Engineer: What surface does the binder cover on our target, the PUA domain of the probable tRNA pseudouridine synthase B from Haloarcula marismortui? The binder is an antibody Fv, and each chain is numbered sequentially, with no antibody scheme.

The target sequence is: LPRVTIAPSAAREVAEGAPVYAPGVIETGPAEVGDATPEIDSQVVSVTPDGAAVCLGTLVSDPDADSGLVVELDRMLV

The starting heavy and light chains are: VH: QVQLVQSGAEVKKPGASVKVSCKASGYTFTYARTHWVRQAPGQGLEWMGWIHPKKDKTNYAQKVQGRVTMTADTSTSTAYMDLRSLRSDDTAVYYCARGFKNHPVDVWGQGTTVTVSS VL: DIVMTQTPLSLSVTPGQPASISCKSSQSLVRPYVNAPLYWYLQKPGQPPQLLIYEVEYRFSGVPDRFSGSGSGTDFTLKISRVEAEDVGIYYCMQGLNGRGTFGQGTKVEIK

In silico complex, binder last:
Amino acid sequence: LPRVTIAPSAAREVAEGAPVYAPGVIETGPAEVGDATPEIDSQVVSVTPDGAAVCLGTLVSDPDADSGLVVELDRMLV
Amino acid sequence: QVQLVQSGAEVKKPGASVKVSCKASGYTFTYARTHWVRQAPGQGLEWMGWIHPKKDKTNYAQKVQGRVTMTADTSTSTAYMDLRSLRSDDTAVYYCARGFKNHPVDVWGQGTTVTVSS
Amino acid sequence: DIVMTQTPLSLSVTPGQPASISCKSSQSLVRPYVNAPLYWYLQKPGQPPQLLIYEVEYRFSGVPDRFSGSGSGTDFTLKISRVEAEDVGIYYCMQGLNGRGTFGQGTKVEIK
Repeated sequence: LPRVTIAPSAAREVAEGAPVYAPGVIETGPAEVGDATPEIDSQVVSVTPDGAAVCLGTLVSDPDADSGLVVELDRMLV
Repeated sequence: QVQLVQSGAEVKKPGASVKVSCKASGYTFTYARTHWVRQAPGQGLEWMGWIHPKKDKTNYAQKVQGRVTMTADTSTSTAYMDLRSLRSDDTAVYYCARGFKNHPVDVWGQGTTVTVSS
Repeated sequence: DIVMTQTPLSLSVTPGQPASISCKSSQSLVRPYVNAPLYWYLQKPGQPPQLLIYEVEYRFSGVPDRFSGSGSGTDFTLKISRVEAEDVGIYYCMQGLNGRGTFGQGTKVEIK
């Protein structure tokens, strides 16, 4: 799945049931080099900068946004 | 391996321009921001701005706003910093560095010395 | 832009002794949902800077655990529990709020 890298402090909040908000987004990328980029309304995996998976979620807005909800929580992976 | 390799040293006169290149490898260049940071001799680090190649967005430090242009060539994974109307106090080592939204620069180029003297 | 003020500007430390560097911002770095965008770098002699700490407290990959960061609001601290010869160089804090960076003046750390 495409990846959304989130701040470690955002990962703590997600582990407690929070969605991913824009300030917590670091970067996005394909699952592997050459794969498709994440698109709005598609499933993504949220990961820490070290690559540890945190949750499966739905990308609901531009991850480059300054504010608002970016990833809705579908399923915890931790 | 993530790597940034910069162009060689430059000597310029006041009023000229300089364009420094920064070739990226080992990561997806278009998804990262490329920052530029300079350091005058014996001085601290000064952030100059960044470019995000895929979004075609830039953000410049106030001190260099109006004199700097940051561009990128995605086909060669190369970022450029063009500084115009050079002054003697623009003499510095210019670094490029990889960064991301809401994350610090983590990998730095080797630096490019720019000397501005009459 | 936000001014970052480091103290002290210079430290001379006996090997094996602790060191502490303060960084104060001219504005609060608090942001919702995540830690402040406060980072620490080391520039060793003749080298480009290297990332040590990000988000106030998180060590970058490969950074020894003798380095720790703390703080909130406007007041931040880098601690080195036991200074080693390889830790010599200039330490910078940096803030990244709203995508606009500024560095502190730097703190030179030397072994005496």

Analyst: It is a patch of short helical segments and neighbouring loops, rich in prolines, alanines and acidic residues. Every structure and outcome here reflects a computed view of the interface, and none is a laboratory measurement. Each design is compared with the parent sequence, meaning the best one so far.

Engineer: Where does the light V34W design land relative to the starting sequence?

Analyst: Below it, in the prediction. The change replaces a compact valine in CDR-L1 with the largest aromatic side chain. Neither version is placed reliably on the target, so contacts cannot explain the drop. Light V34 stays.

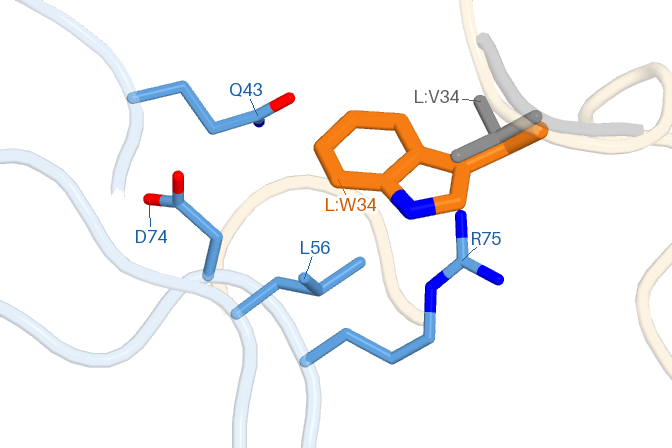
Light V34W with the old binder laid onto the new pose, showing the old side chain in gray, the new one in orange and target Q43, L56, D74 and R75 in blue. These views use one predicted model apiece and draw its polar contacts as dashes; only those that persist from model to model count as bonds in the text.

Engineer: What does light E55V do to the interaction with the target?

Analyst: It is predicted to loosen it. Valine removes a charge and the side chain's ability to hydrogen-bond at this CDR-L2 position. That may be the cost, but the docking is uncertain both before and after, so no lost partner can be named. The glutamate stays.

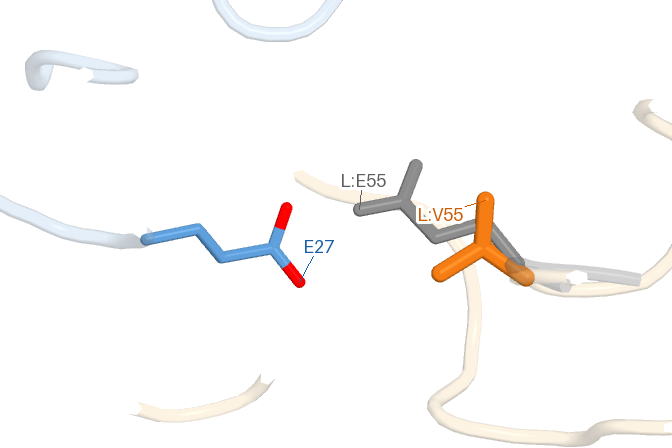
Light E55V and target E27, with the old binder laid onto the new pose.

Engineer: Describe how the light P37L design binds compared with the parent sequence.

Analyst: It is predicted to bind far more tightly, and it becomes the parent sequence. The complex now has a credible arrangement, yet the new leucine in CDR-L1 makes no lasting contact with the target. The benefit is presumably indirect. Proline restricts the backbone and lacks an amide hydrogen, so replacing it may let the loop take a more suitable shape.

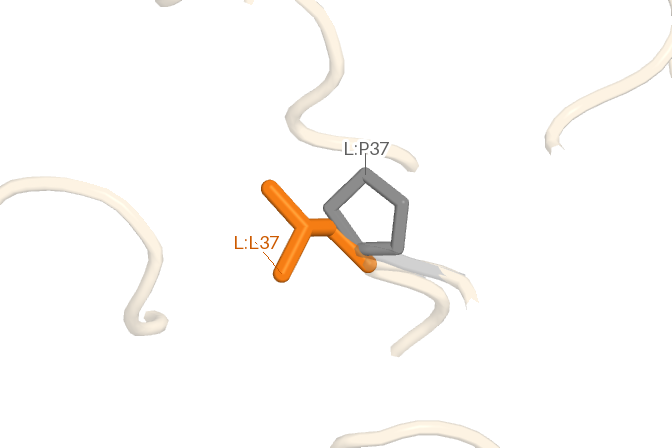
Light P37L, with no target residue close enough to be drawn.

Engineer: Would heavy V105P leave the antibody binding any differently?

Analyst: Yes, much more strongly by prediction, so this change is carried forward too. Neither valine nor proline at this CDR-H3 position holds a contact with the target, although elsewhere light Y54 comes to rest against target P49. Here proline's rigidity may steady a useful loop shape. Whether a proline helps seems to depend on what the local backbone needs.

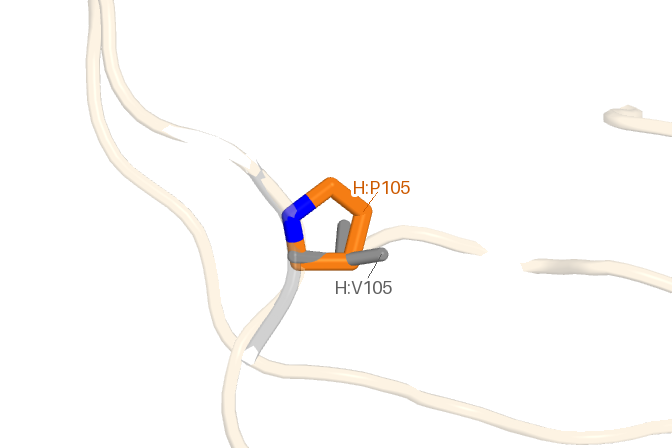
Heavy V105P, with no target residue near enough to show.

Engineer: Is light Y58H expected to increase affinity?

Analyst: No, a large decrease is expected, and the tyrosine stays. In CDR-L2 it lies against target P8 and S9 and hydrogen-bonds to target R12. Histidine keeps the P8 contact and the R12 bond but loses S9, and the salt bridge from heavy K101 to target D66 also disappears. The larger ring probably covers this helix in a way that the hydrogen bond alone cannot replace.

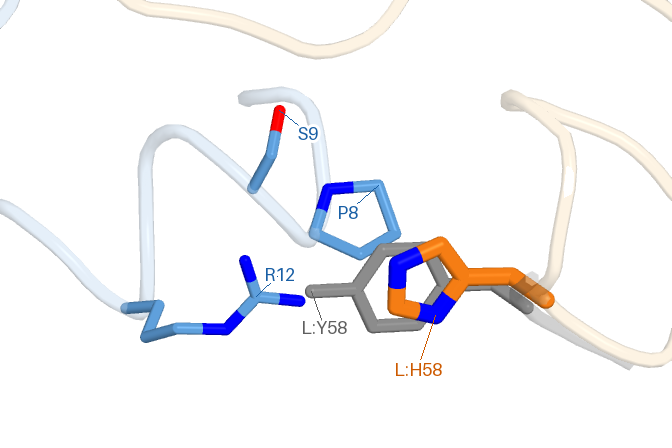
Light Y58H beside target P8, S9 and R12.

Engineer: Where does heavy H103F + light E55R land relative to the parent sequence?

Analyst: Far below it in the prediction, and neither change is kept. In the parent sequence, heavy H103 in CDR-H3 sits against target I26 and P49, while light E55 makes hydrogen bonds to target S9, including its backbone. With both changes, the antibody has no dependable placement. Phenylalanine removes the ring's polar atoms, and arginine puts a positive hydrogen-bond donor where a negative acceptor was. Either could be responsible.

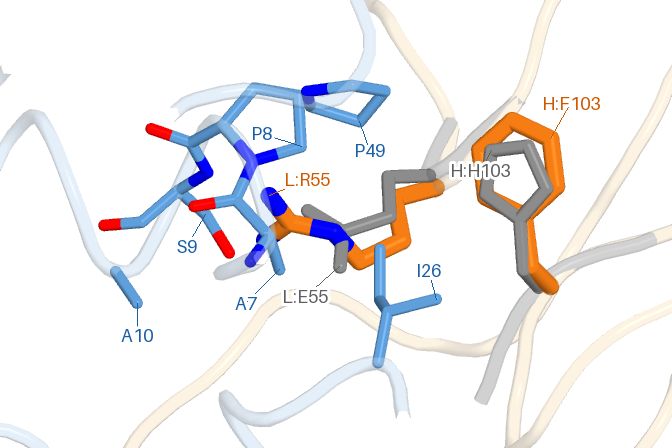
Heavy H103F + light E55R laid onto the earlier design's pose, with target A7, P8, S9, A10, I26 and P49.

Engineer: Say what heavy T28P + light E55Q does to the interaction.

Analyst: It greatly loosens the modelled interaction, so the parent sequence stands. Heavy T28 in CDR-H1 normally hydrogen-bonds to the backbone of target P30, and proline has no hydroxyl or amide hydrogen to offer. Glutamine keeps the size of light E55, the partner of target S9, but drops its charge. The new pose is too uncertain to read, and the two effects cannot be separated. Still, every design so far that replaces light E55 fares worse.

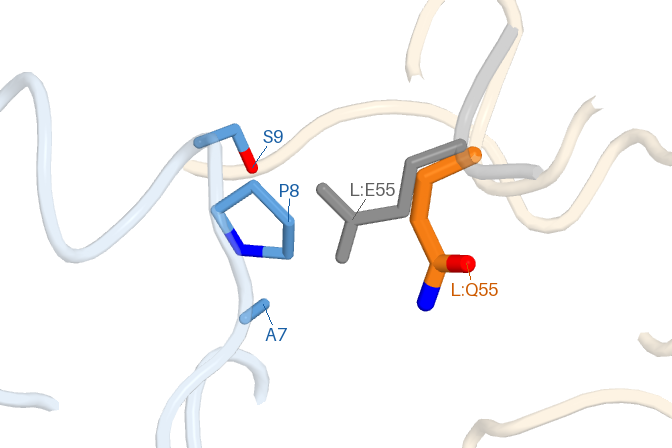
Light E55Q laid onto the earlier design's pose, with target A7, P8 and S9.

Engineer: How does the heavy N102L design bind compared with the parent sequence?

Analyst: Far more weakly, according to the prediction, and it is set aside. This CDR-H3 asparagine hydrogen-bonds to the backbone of target V25. Leucine is similar in size but has no polar group on its side chain, and the complex loses its well-defined arrangement. That suggests the target backbone here needs a polar partner.

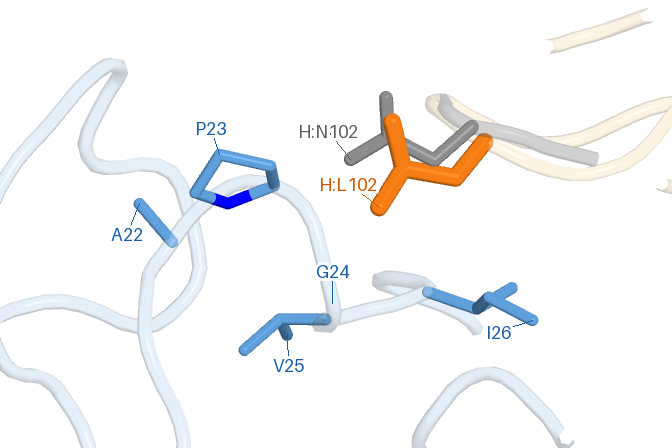
Heavy N102L laid onto the earlier design's pose, with target A22, P23, G24, V25 and I26.

Engineer: Would heavy N102Y make the antibody bind any differently from the parent sequence?

Analyst: Yes, much weaker binding is predicted. Tyrosine leans on target P23, but the bond to the target V25 backbone is gone. Its hydroxyl probably sits too far out to stand in for the short amide. Taken with leucine, this points to a need for both polarity and the proper reach, and heavy N102 stays.

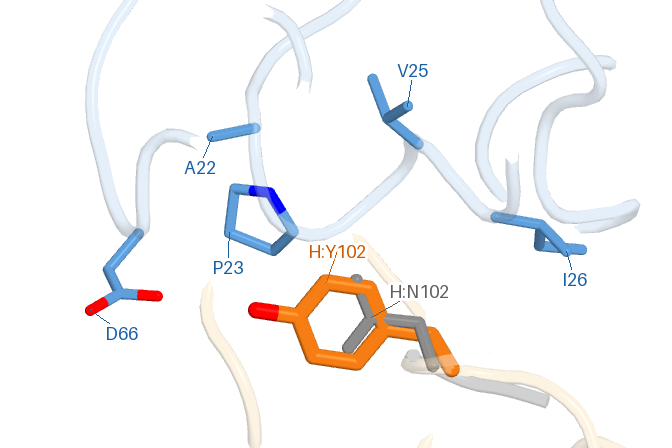
Heavy N102Y with target A22, P23, V25, I26 and D66.

Engineer: Should we expect higher affinity from light S61G?

Analyst: No, a decrease is expected. The serine in CDR-L2 only grazes target D50, and glycine has no persistent contact. So faint a touch hardly explains the result, though the extra flexibility of glycine may contribute. The serine is retained.

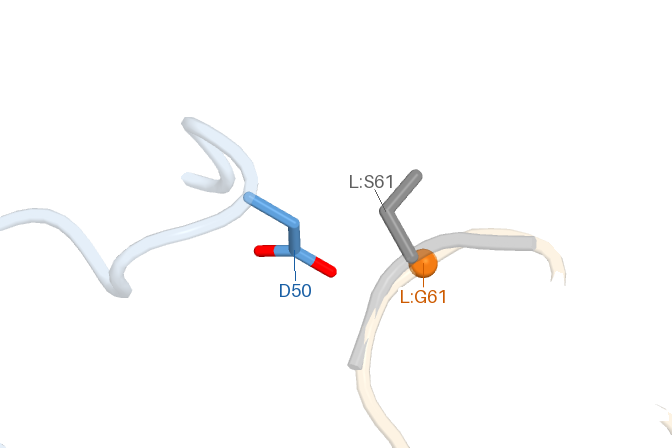
Light S61G with target D50.

Engineer: Where does heavy D56G + heavy F100G rank against the parent sequence?

Analyst: It is predicted to fall far below, and both changes are dropped. Heavy position 56, in CDR-H2, has no stable contact either way. Heavy F100 in CDR-H3 covers target I26 and T28, whereas glycine merely brushes I26. Its neighbour, heavy K101, also rearranges on the target. It gains backbone hydrogen bonds at I26 and P63 and contact with D64, but loses its bond to the D64 backbone and its salt bridge to D66. The missing ring is the likelier cause, although this pair does not isolate it.

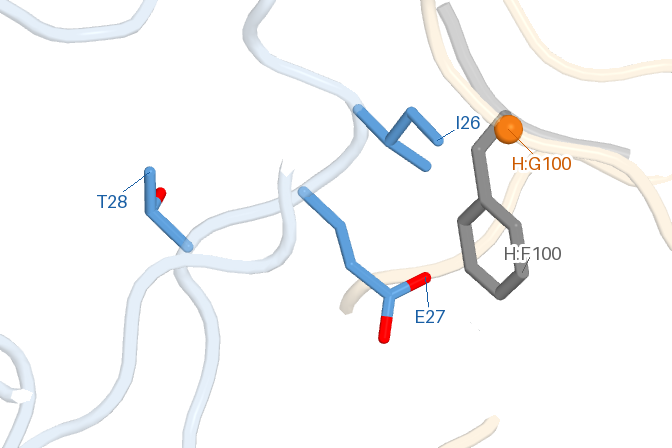
Heavy F100G with target I26, E27 and T28.

Engineer: What does light Y33A do to the interaction?

Analyst: It loosens it sharply in the prediction, so the tyrosine remains. This CDR-L1 ring rests on target Y21 and P23, and aromatic rings commonly pair well with both tyrosine and proline. Alanine gives up those contacts and only skims target S9 and E13. Light E57 also loses its salt bridge to target R12, and light Y58 its contact with target S9, so the ring may help seat the light chain as a whole.

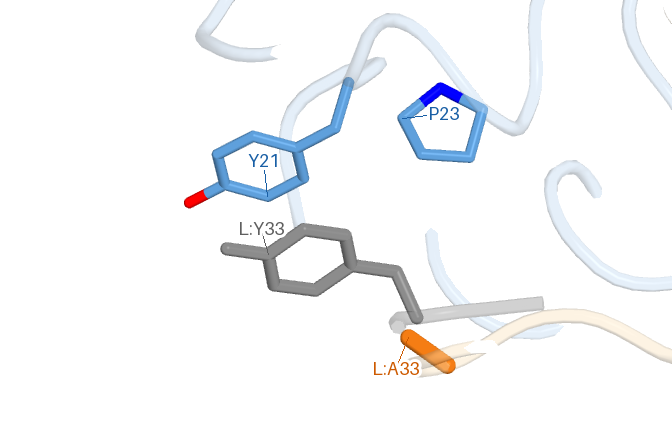
Light Y33A with target Y21 and P23.

Engineer: Describe how the heavy F100L design binds relative to the parent sequence.

Analyst: More weakly, as modelled, so phenylalanine is kept. Leucine still meets target I26 but touches target E27 in place of T28, and the bridge between heavy K101 and target D66 is lost. The drop is smaller than for the design with glycine here. That fits a hydrophobic side chain doing part of the ring's job, though the glycine design carries a second change.

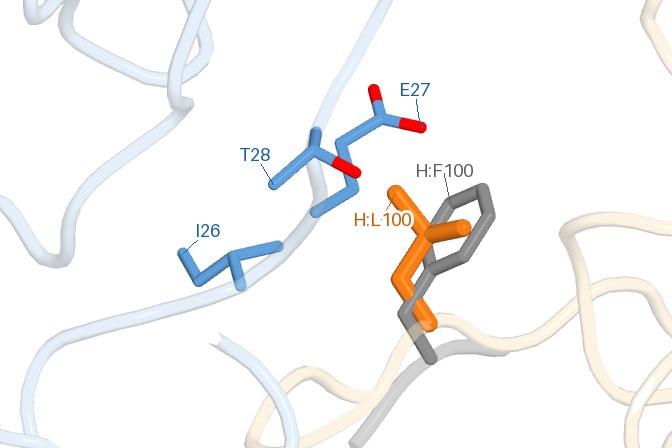
Heavy F100L with target I26, E27 and T28.

Engineer: Would heavy T30A + light Y54V leave the antibody binding any differently?

Analyst: Yes, stronger binding is predicted, and both changes enter the parent sequence. Heavy position 30, in CDR-H1, has no regular target contact as either residue. Light Y54, in the framework, lies against target P8 and P49, while valine scarcely reaches P8. Heavy H103 also leaves target P49, but heavy T28 gains contact with target E32 and light R31 settles against target P23. The smaller side chains may let the antibody sit a little differently, but neither change can be credited alone.

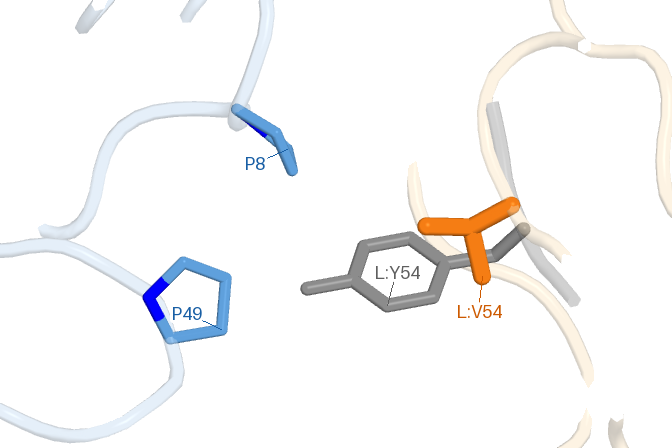
Light Y54V with target P8 and P49.

Engineer: Is light R31D + light Y33N expected to raise affinity?

Analyst: No, a large decrease is expected, and the parent sequence is unchanged. In CDR-L1, light R31 lies against target P23 and hydrogen-bonds to its backbone, while light Y33 covers target Y21 and P23. The new design has no trustworthy pose. Aspartate brings a short, negative side chain toward an acidic target, and asparagine removes the ring. The earlier alanine result suggests that losing the ring could be enough, so the aspartate's share is unknown.

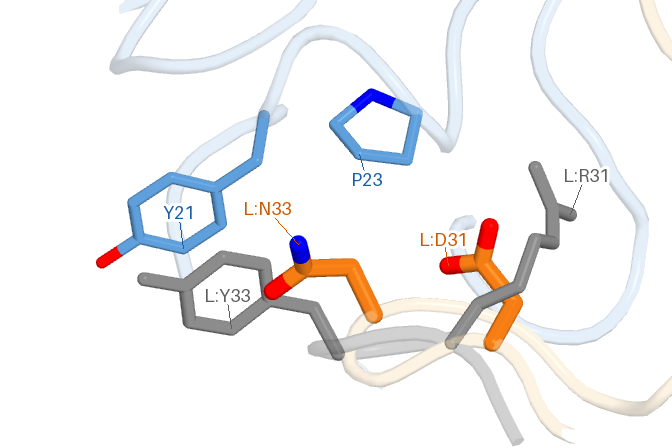
Light R31D + light Y33N laid onto the earlier design's pose, with target Y21 and P23.

Engineer: Which design ranks highest overall?

Analyst: The one carrying light P37L + heavy V105P + heavy T30A + light Y54V. Its predicted binding is far better than that of the starting sequence, and its interface is modelled with confidence.

Its sequence is: VH: QVQLVQSGAEVKKPGASVKVSCKASGYTFAYARTHWVRQAPGQGLEWMGWIHPKKDKTNYAQKVQGRVTMTADTSTSTAYMDLRSLRSDDTAVYYCARGFKNHPPDVWGQGTTVTVSS VL: DIVMTQTPLSLSVTPGQPASISCKSSQSLVRPYVNALLYWYLQKPGQPPQLLIVEVEYRFSGVPDRFSGSGSGTDFTLKISRVEAEDVGIYYCMQGLNGRGTFGQGTKVEIK

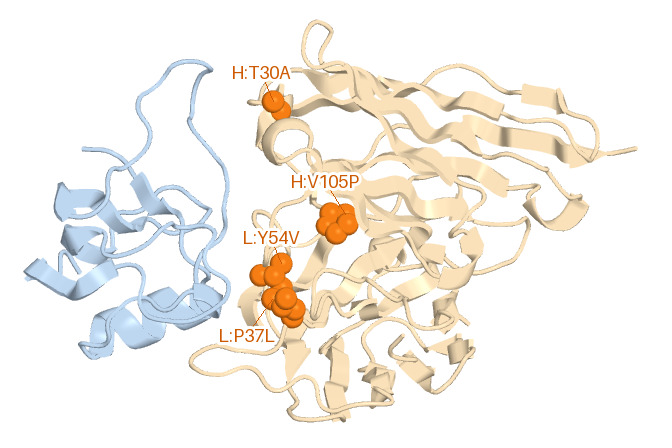
The whole final complex, with the target in pale blue, the binder in pale orange and the side chains that differ from the start as orange spheres.

Engineer: What does this target want from a binder?

Analyst: The predictions favor aromatic rings over its nonpolar patches and well-placed polar groups along its backbone. In CDR-H3, that means phenylalanine at heavy 100 across target I26, E27 and T28, and a short amide at heavy 102 for the backbone of target P23 and V25. Heavy H103 adds contact with target I26. Positive charges at heavy K101 and K55 meet the target's acidic loops, the first at D64 and D66 and the second at E27 and D64, though neither lysine is varied. Heavy T28 and Y31 cover the loop around target P30.

On the light chain, they favor tyrosine at 33 over target Y21 and P23, flanked by light R31 and a compact light V34. The target helix carrying P8, S9 and R12 is best served by tyrosine at light 58 and glutamate at light 55, with light N35 and E57 adding polar contacts.

They disfavor shrinking the rings at heavy 100, light 33 and light 58, replacing heavy N102 or light E55, and putting tryptophan at light 34 or glycine at light 61. Alanine at heavy 30 and valine at light 54 are favored as a pair. The largest predicted gains come from leucine at light 37 and proline at heavy 105, which make no lasting target contact and probably shape the loops that do.